Side-chain edits in a minibinder against a Nocardioidaceae LuxR-type protein

The binder covered a mostly helical surface of an HTH luxR-type domain-containing protein from Nocardioidaceae, where leucine, alanine, methionine and proline formed a nonpolar patch bordered by arginines. All structures and binding outcomes were computed from predicted complexes rather than measured.

Target sequence: MRITIIDHHLLFADSLALTLEQEGYLATAIRFDPSDVSMAAVLAAALRSAGRLVLLEQDLGRVGDGIRLVAPLTASGASVVLLTESLDRALWGEALRQGAKHVLHKTCSVSEVAHTARRIHQGLPLMPQAQREALMAEALDRRDEEYLLRSRLARLTTCESEVLEALMKGAQVREIARSRVVVEATVRSQIKSILAKLEMRSQVSVVCAAYRVGWQPRD

Starting binder, 67 residues: MSRREQDERKLKFIVSVAKSSGVELSERELRRLARSDDFDDIVAFIMDNDDDPEAIAAFLRRAADDD

Modelled complex:
């Protein structure tokens, strides 16, 4: 079975390929400079690869989040295993929802990778079906929650969006008022409006939620 | 041979994208896209517009018609 490795950490990718070759696999790491290539270029290179199993690093550095490659590689007929340093159950579930055969923590042994490859080759399951379904359900719940939050954030006025951006940068009410040339009571009123629109009770909650969904103000 | 395996992988990808975007393309048109000298540009457009199936559908139709 041929294995393709997609990881911007070249020493790790080379070491993994070498060890998999000692286990009798033909393993090839895709070479790319993460500062010079797009996610689309990485996908195009992977689509030219003959690897039936793809070991895919979730964090591809400046190229972006490797989870974006799971669905297209799966659609191309590859078996995808995501390697990640994250223990976030919703992230693991999202990879599975997009068609990944398995998710492994990046500190796993090469023996664990080889075991995973053998089970994929044999068409055998890699985790209990109930565990797989629970992870996928957590991913769907996370997506629903984030969609609702984004729809509420989209209702902020331009002024409210500017105040929220300043809060995310750590600005205090006095600093925001000075910067916007208004009195502090005006800024507090805008913060109350933001809290009401997002159905939240604290500035901390609002800021954490905005960071979680990668919110940026509209121009 | 490696080239034929590459062509089949590219074809499966294009078929999947066409299905998800709702564009109706013949088998001949799908193979033309998969074998295109511009395949990398096709991939880039698909990745850049993955939230806009209508844009992808229109692009694939135009690319399939292009000689």

In the binder's first helix, Phe13 lay against target Leu43, Leu47 and Pro72. In its third helix, Phe39, Val43 and Met47 ran along the target helix spanning Met39 to Leu47. Binder Asp40 and Asp50 formed salt bridges with target Arg48 and Arg68, respectively. Each design was made from, and compared with, the best one so far, called the parent.

The first edit, Phe39→Ile, replaced a binder ring that rested on target Leu47. Once it was introduced, the binder was predicted to bind more weakly. Ile39 made no stable contact and the binder adopted a different pose, suggesting that the shorter, branched side chain could not reach as the ring had.

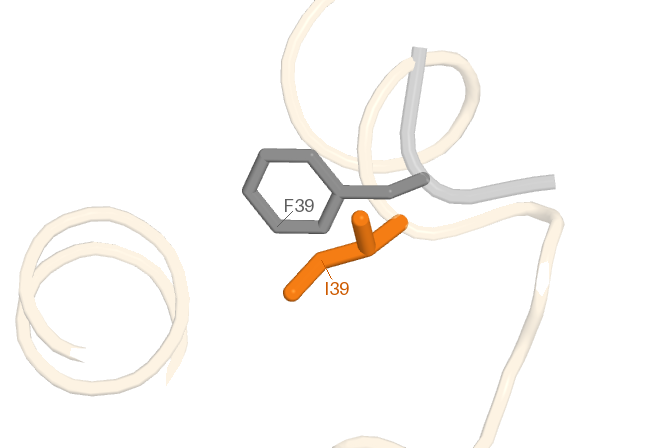
Phe39→Ile, with the old binder overlaid on the new pose and no target residue near enough to draw; close-ups show old side chains in gray, new ones in orange and target residues in blue. Each close-up shows one of several predicted models, with close polar atoms joined by dashes; the discussion ignores those that don't recur across predictions.

Ala44→Phe enlarged a residue in the binder's third helix that only grazed target Ala40. Versus the parent, this design bound worse in the model. Phe44 pressed against Ala40, so the added contact brought no benefit, perhaps because a ring was hard to accommodate between closely set helices.

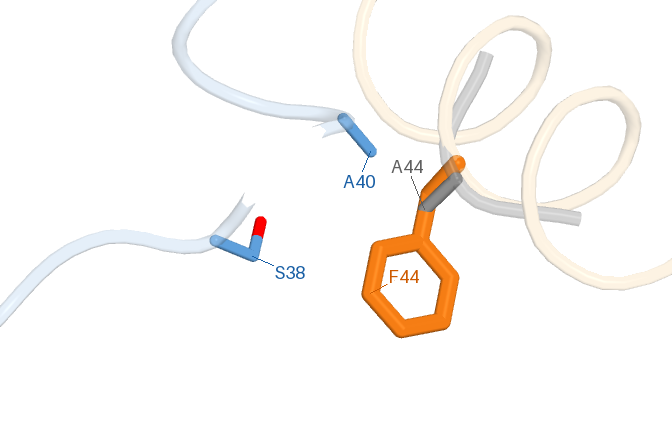
Ala44→Phe beside target Ser38 and Ala40.

Phe39→Tyr added a hydroxyl to the binder ring lying on target Leu47. Predicted affinity was compromised. Tyr39 still met Leu47, but binder Phe13 exchanged target Leu43 for Ser76, and binder Asp50 lost its salt bridge. The hydroxyl may have nudged the binder from its preferred seat.

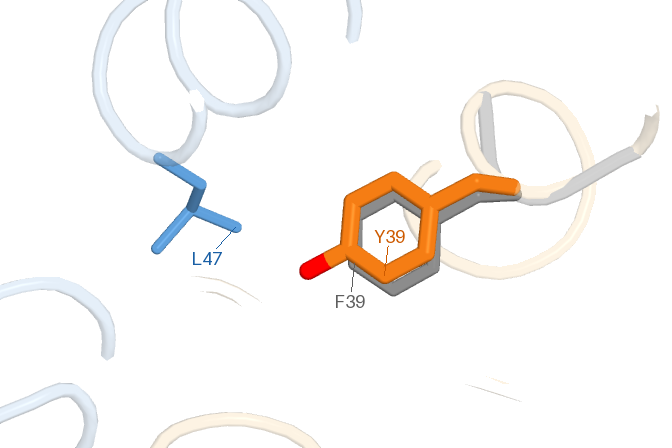
Phe39→Tyr beside target Leu47.

Ala44→Trp placed the largest side chain where the binder's alanine had brushed target Ala40. With it, the design became a far weaker predicted binder. Trp44 lay against Ala40, as phenylalanine had, and the greater penalty for the larger ring was consistent with limited room.

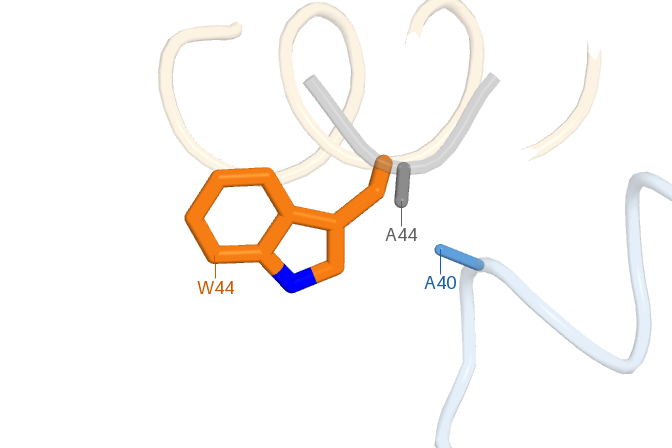
Ala44→Trp beside target Ala40.

Ser2→Phe changed a residue at the start of the binder's first helix that had no lasting target contact. Against the parent, it was predicted to bind better, and it was carried forward. Phe2 also found no stable partner. Elsewhere, binder Lys10 reached target Leu47, while the salt bridge from binder Asp50 to target Arg68 disappeared. These contacts did not clearly explain the gain.

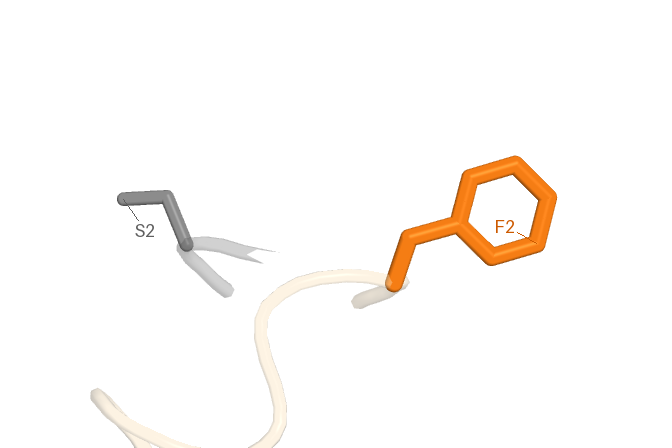
Ser2→Phe, with the old binder overlaid on the new pose and no target residue within drawing range.

Lys12→Gly removed a side chain in the binder's first helix that leaned on target Ser76. Computed affinity was essentially unaltered, and the parent stayed. Gly12 only skimmed target Ala75 and Ser76. Binder Ser16 gained contact with Ala75, while binder Gln6 stopped packing against target Arg48 and binder Met47 lost its backbone hydrogen bond to target Arg68. Either the lysine contributed little or these changes offset each other.

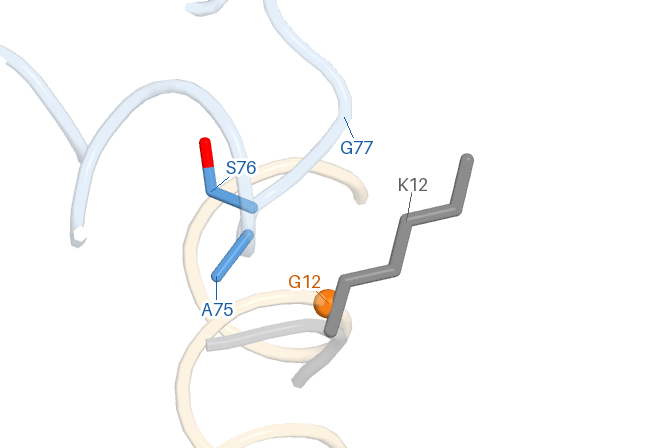
Lys12→Gly beside target Ala75, Ser76 and Gly77.

Arg3→Gln removed a positive charge from a first-helix position that did not engage the target. After this edit, the binder was predicted to be neither tighter nor weaker, and Arg3 was retained. Gln3 likewise made no steady contact, suggesting that this charge mattered little.

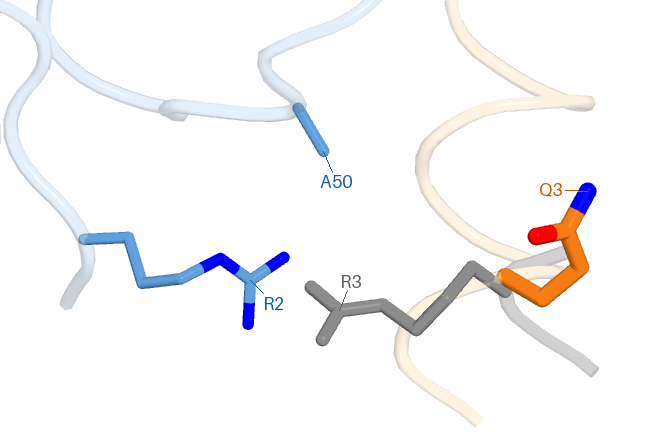
Arg3→Gln with target Arg2 and Ala50.

Phe13→Tyr added a hydroxyl to the binder ring that, in this parent, touched target Leu43, Leu47, Pro72 and Ser76. Relative to the parent, it bound better in the model and was carried forward alongside Phe2. Tyr13 kept both leucines and the proline but not Ser76. Binder Asp50 regained its salt bridge to target Arg68, while binder Val43 lost target Ala44. Tyrosine probably preserved the nonpolar fit while adjusting how the binder sat, although no hydrogen bond from its hydroxyl to the target was seen.

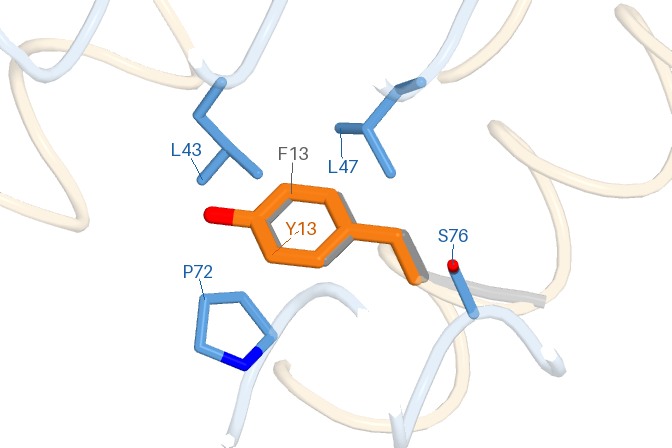
Phe13→Tyr among target Leu43, Leu47, Pro72 and Ser76.

Arg9→Gln shortened a side chain in the binder's first helix that lay across target Leu47, Ala50, Ser76 and Ala78 and hydrogen-bonded to the backbone of target Gly51. Expected affinity was about the same, and the edit was not kept. Gln9 retained only the Ala50 contact and the hydrogen bond, and binder Met47 no longer packed against target Arg68. The arginine's wider reach therefore appeared dispensable.

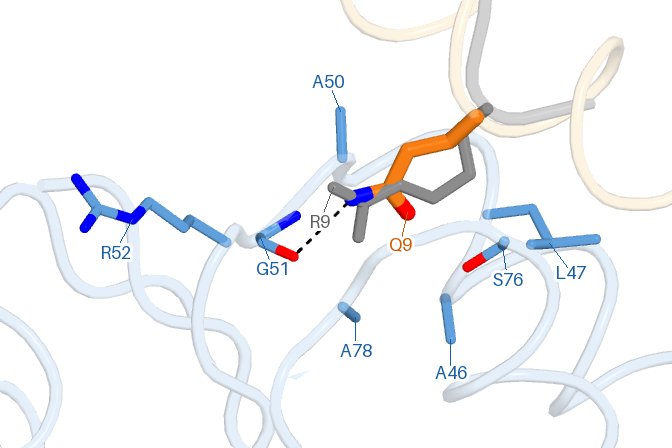
Arg9→Gln with nearby target residues including Leu47, Ala50, Gly51, Ser76 and Ala78.

Asp50→Tyr replaced the binder loop residue that paired with target Arg68. Once it was in place, the modelled binding became weaker. Tyr50 found no stable partner, and binder Met47 lost its backbone hydrogen bond to Arg68, though binder Val43 recovered target Ala44. An acid probably suited this positive edge better than a bulky neutral ring. Loss of the salt bridge may not have been the whole cause, since Ser2→Phe had lost it too.

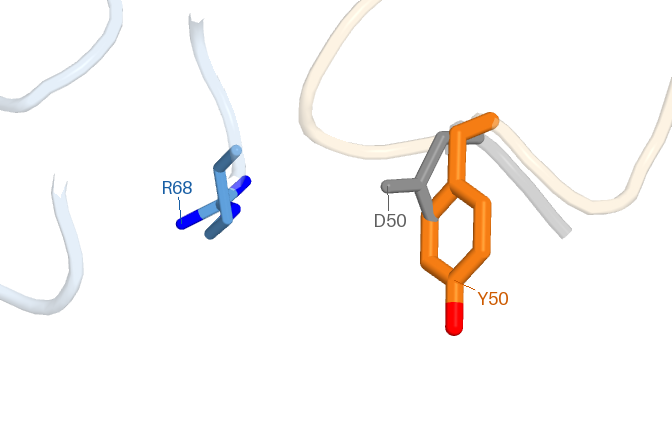
Asp50→Tyr beside target Arg68.

Arg28→Asp reversed a charge in the binder's second helix, away from the target. It was predicted to bind about as well as the parent, which was kept. Asp28 also stayed out of contact, presumably too distant for its charge to matter.

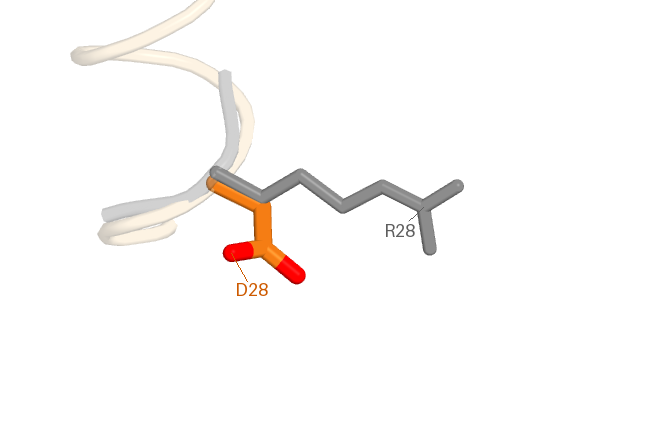
Arg28→Asp, with no target residue close enough to show.

Lys12→Gly was tried again, now with Tyr13 present, removing the binder side chain that rested on target Ser76. Predicted affinity was again little changed, and Lys12 remained. Gly12 brushed target Ala75 and Ser76, and binder Phe2 and Glu5 reached target Leu26 and Ala50, respectively. Binder Met47 and Asp50 both let go of target Arg68, so gains at one end of the interface may have balanced losses at the other.

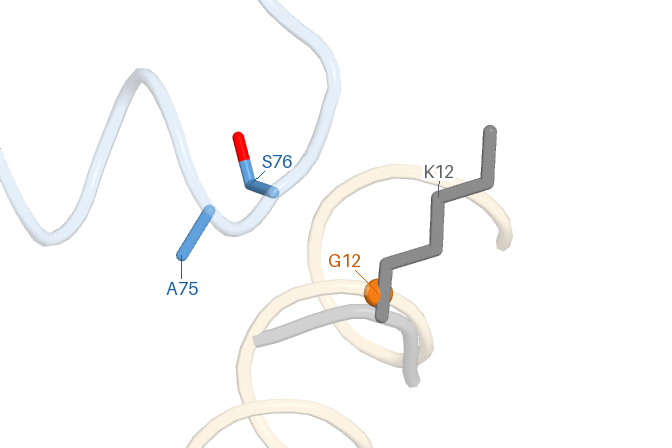
Lys12→Gly beside target Ala75 and Ser76.

Tyr13→Lys put a flexible, charged chain in place of the binder ring covering target Leu43, Leu47 and Pro72. With this edit, the binder became far weaker in the prediction. Lys13 held no steady contact and the pose changed. Lysine probably could not match the ring's broad surface, and its charge would have been costly to bury.

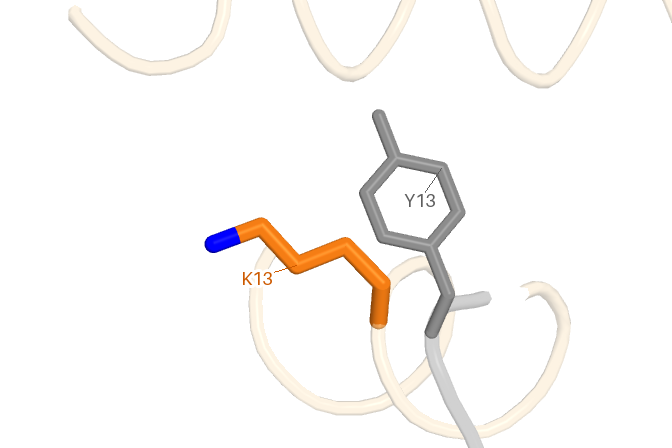
Tyr13→Lys, with the old binder overlaid on the new pose and no target residue near enough to draw.

Tyr13→Gln offered the same three target residues a neutral, polar side chain. Versus the parent, it was computed to bind far worse. The binder could not be placed reliably, so no new contacts could be assigned. Together with the lysine result, this pointed to loss of the ring, beyond any effect of charge, as the likely problem.

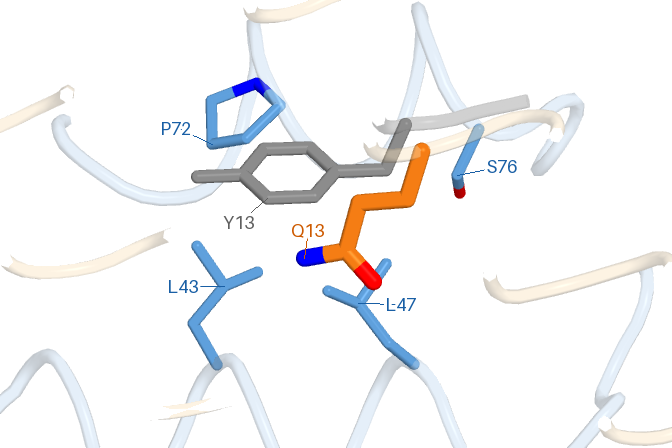
Tyr13→Gln overlaid on the parent's pose, with target Leu43, Leu47, Pro72 and Ser76.

Phe39→Pro replaced the binder's third-helix ring on target Leu47 with a small, rigid residue. Modelled affinity was severely compromised. Pro39 made no lasting target contact. Like isoleucine, it probably lacked the reach, and its constrained backbone may also have disturbed the helix.

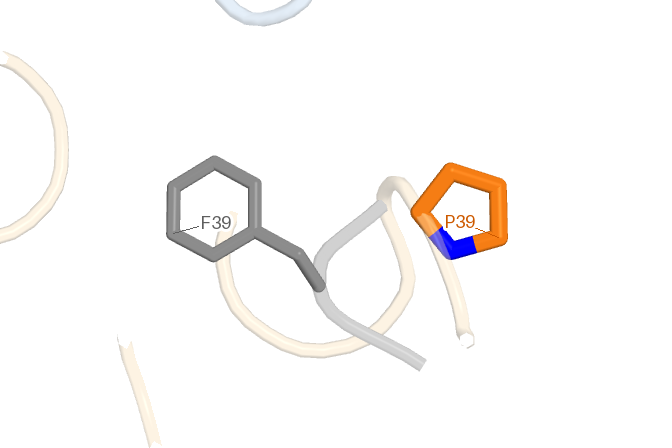
Phe39→Pro, with the old binder overlaid on the new pose and no target residue within drawing range.

Phe2→Ser restored the binder's original residue, removing a ring that in this parent lay against target Arg2. The binder became neither tighter nor weaker in the prediction, and Phe2 stayed. Ser2 made no stable contact, while binder Met1 reached target Ser49. The earlier advantage of Phe2 was thus not evident with Tyr13 present.

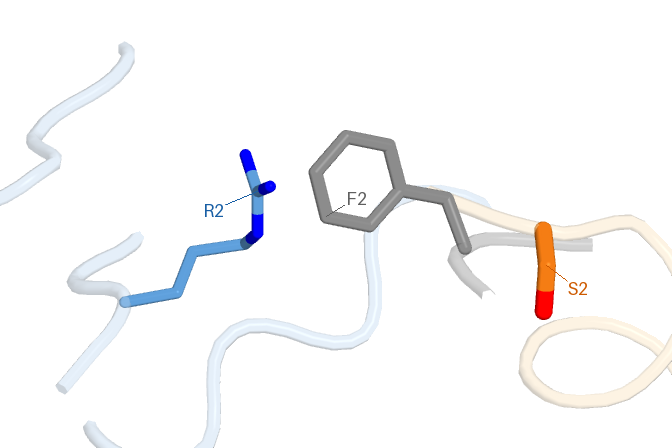
Phe2→Ser beside target Arg2.

The best design overall carried Ser2→Phe and Phe13→Tyr. It was predicted to bind better than the starting binder, and its interface was modelled with confidence.

Final binder: MFRREQDERKLKYIVSVAKSSGVELSERELRRLARSDDFDDIVAFIMDNDDDPEAIAAFLRRAADDD

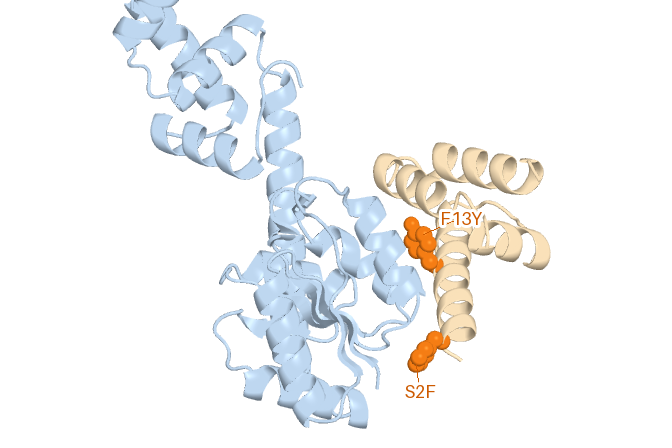
The final complex, with the target in pale blue, the binder in pale orange and the side chains from Ser2→Phe and Phe13→Tyr as orange spheres.

The predictions favored two aromatic binder residues on the target's nonpolar patch. Position 13 called for a ring over target Leu43, Leu47 and Pro72, with tyrosine preferred to phenylalanine. Position 39, against target Leu47, did best with phenylalanine, so a hydroxyl that helped at one site hurt at the other. The models also favored a small residue at binder position 44, facing target Ala40, and aspartate over tyrosine at position 50, near target Arg68. Binder Asp40, Val43 and Met47 contacted the target but were never edited. Positions 3, 9, 12 and 28 tolerated the edits tried, and the value of Phe2 appeared to depend on context. The choices predicted to be most costly were lysine or glutamine at 13, proline at 39 and tryptophan at 44.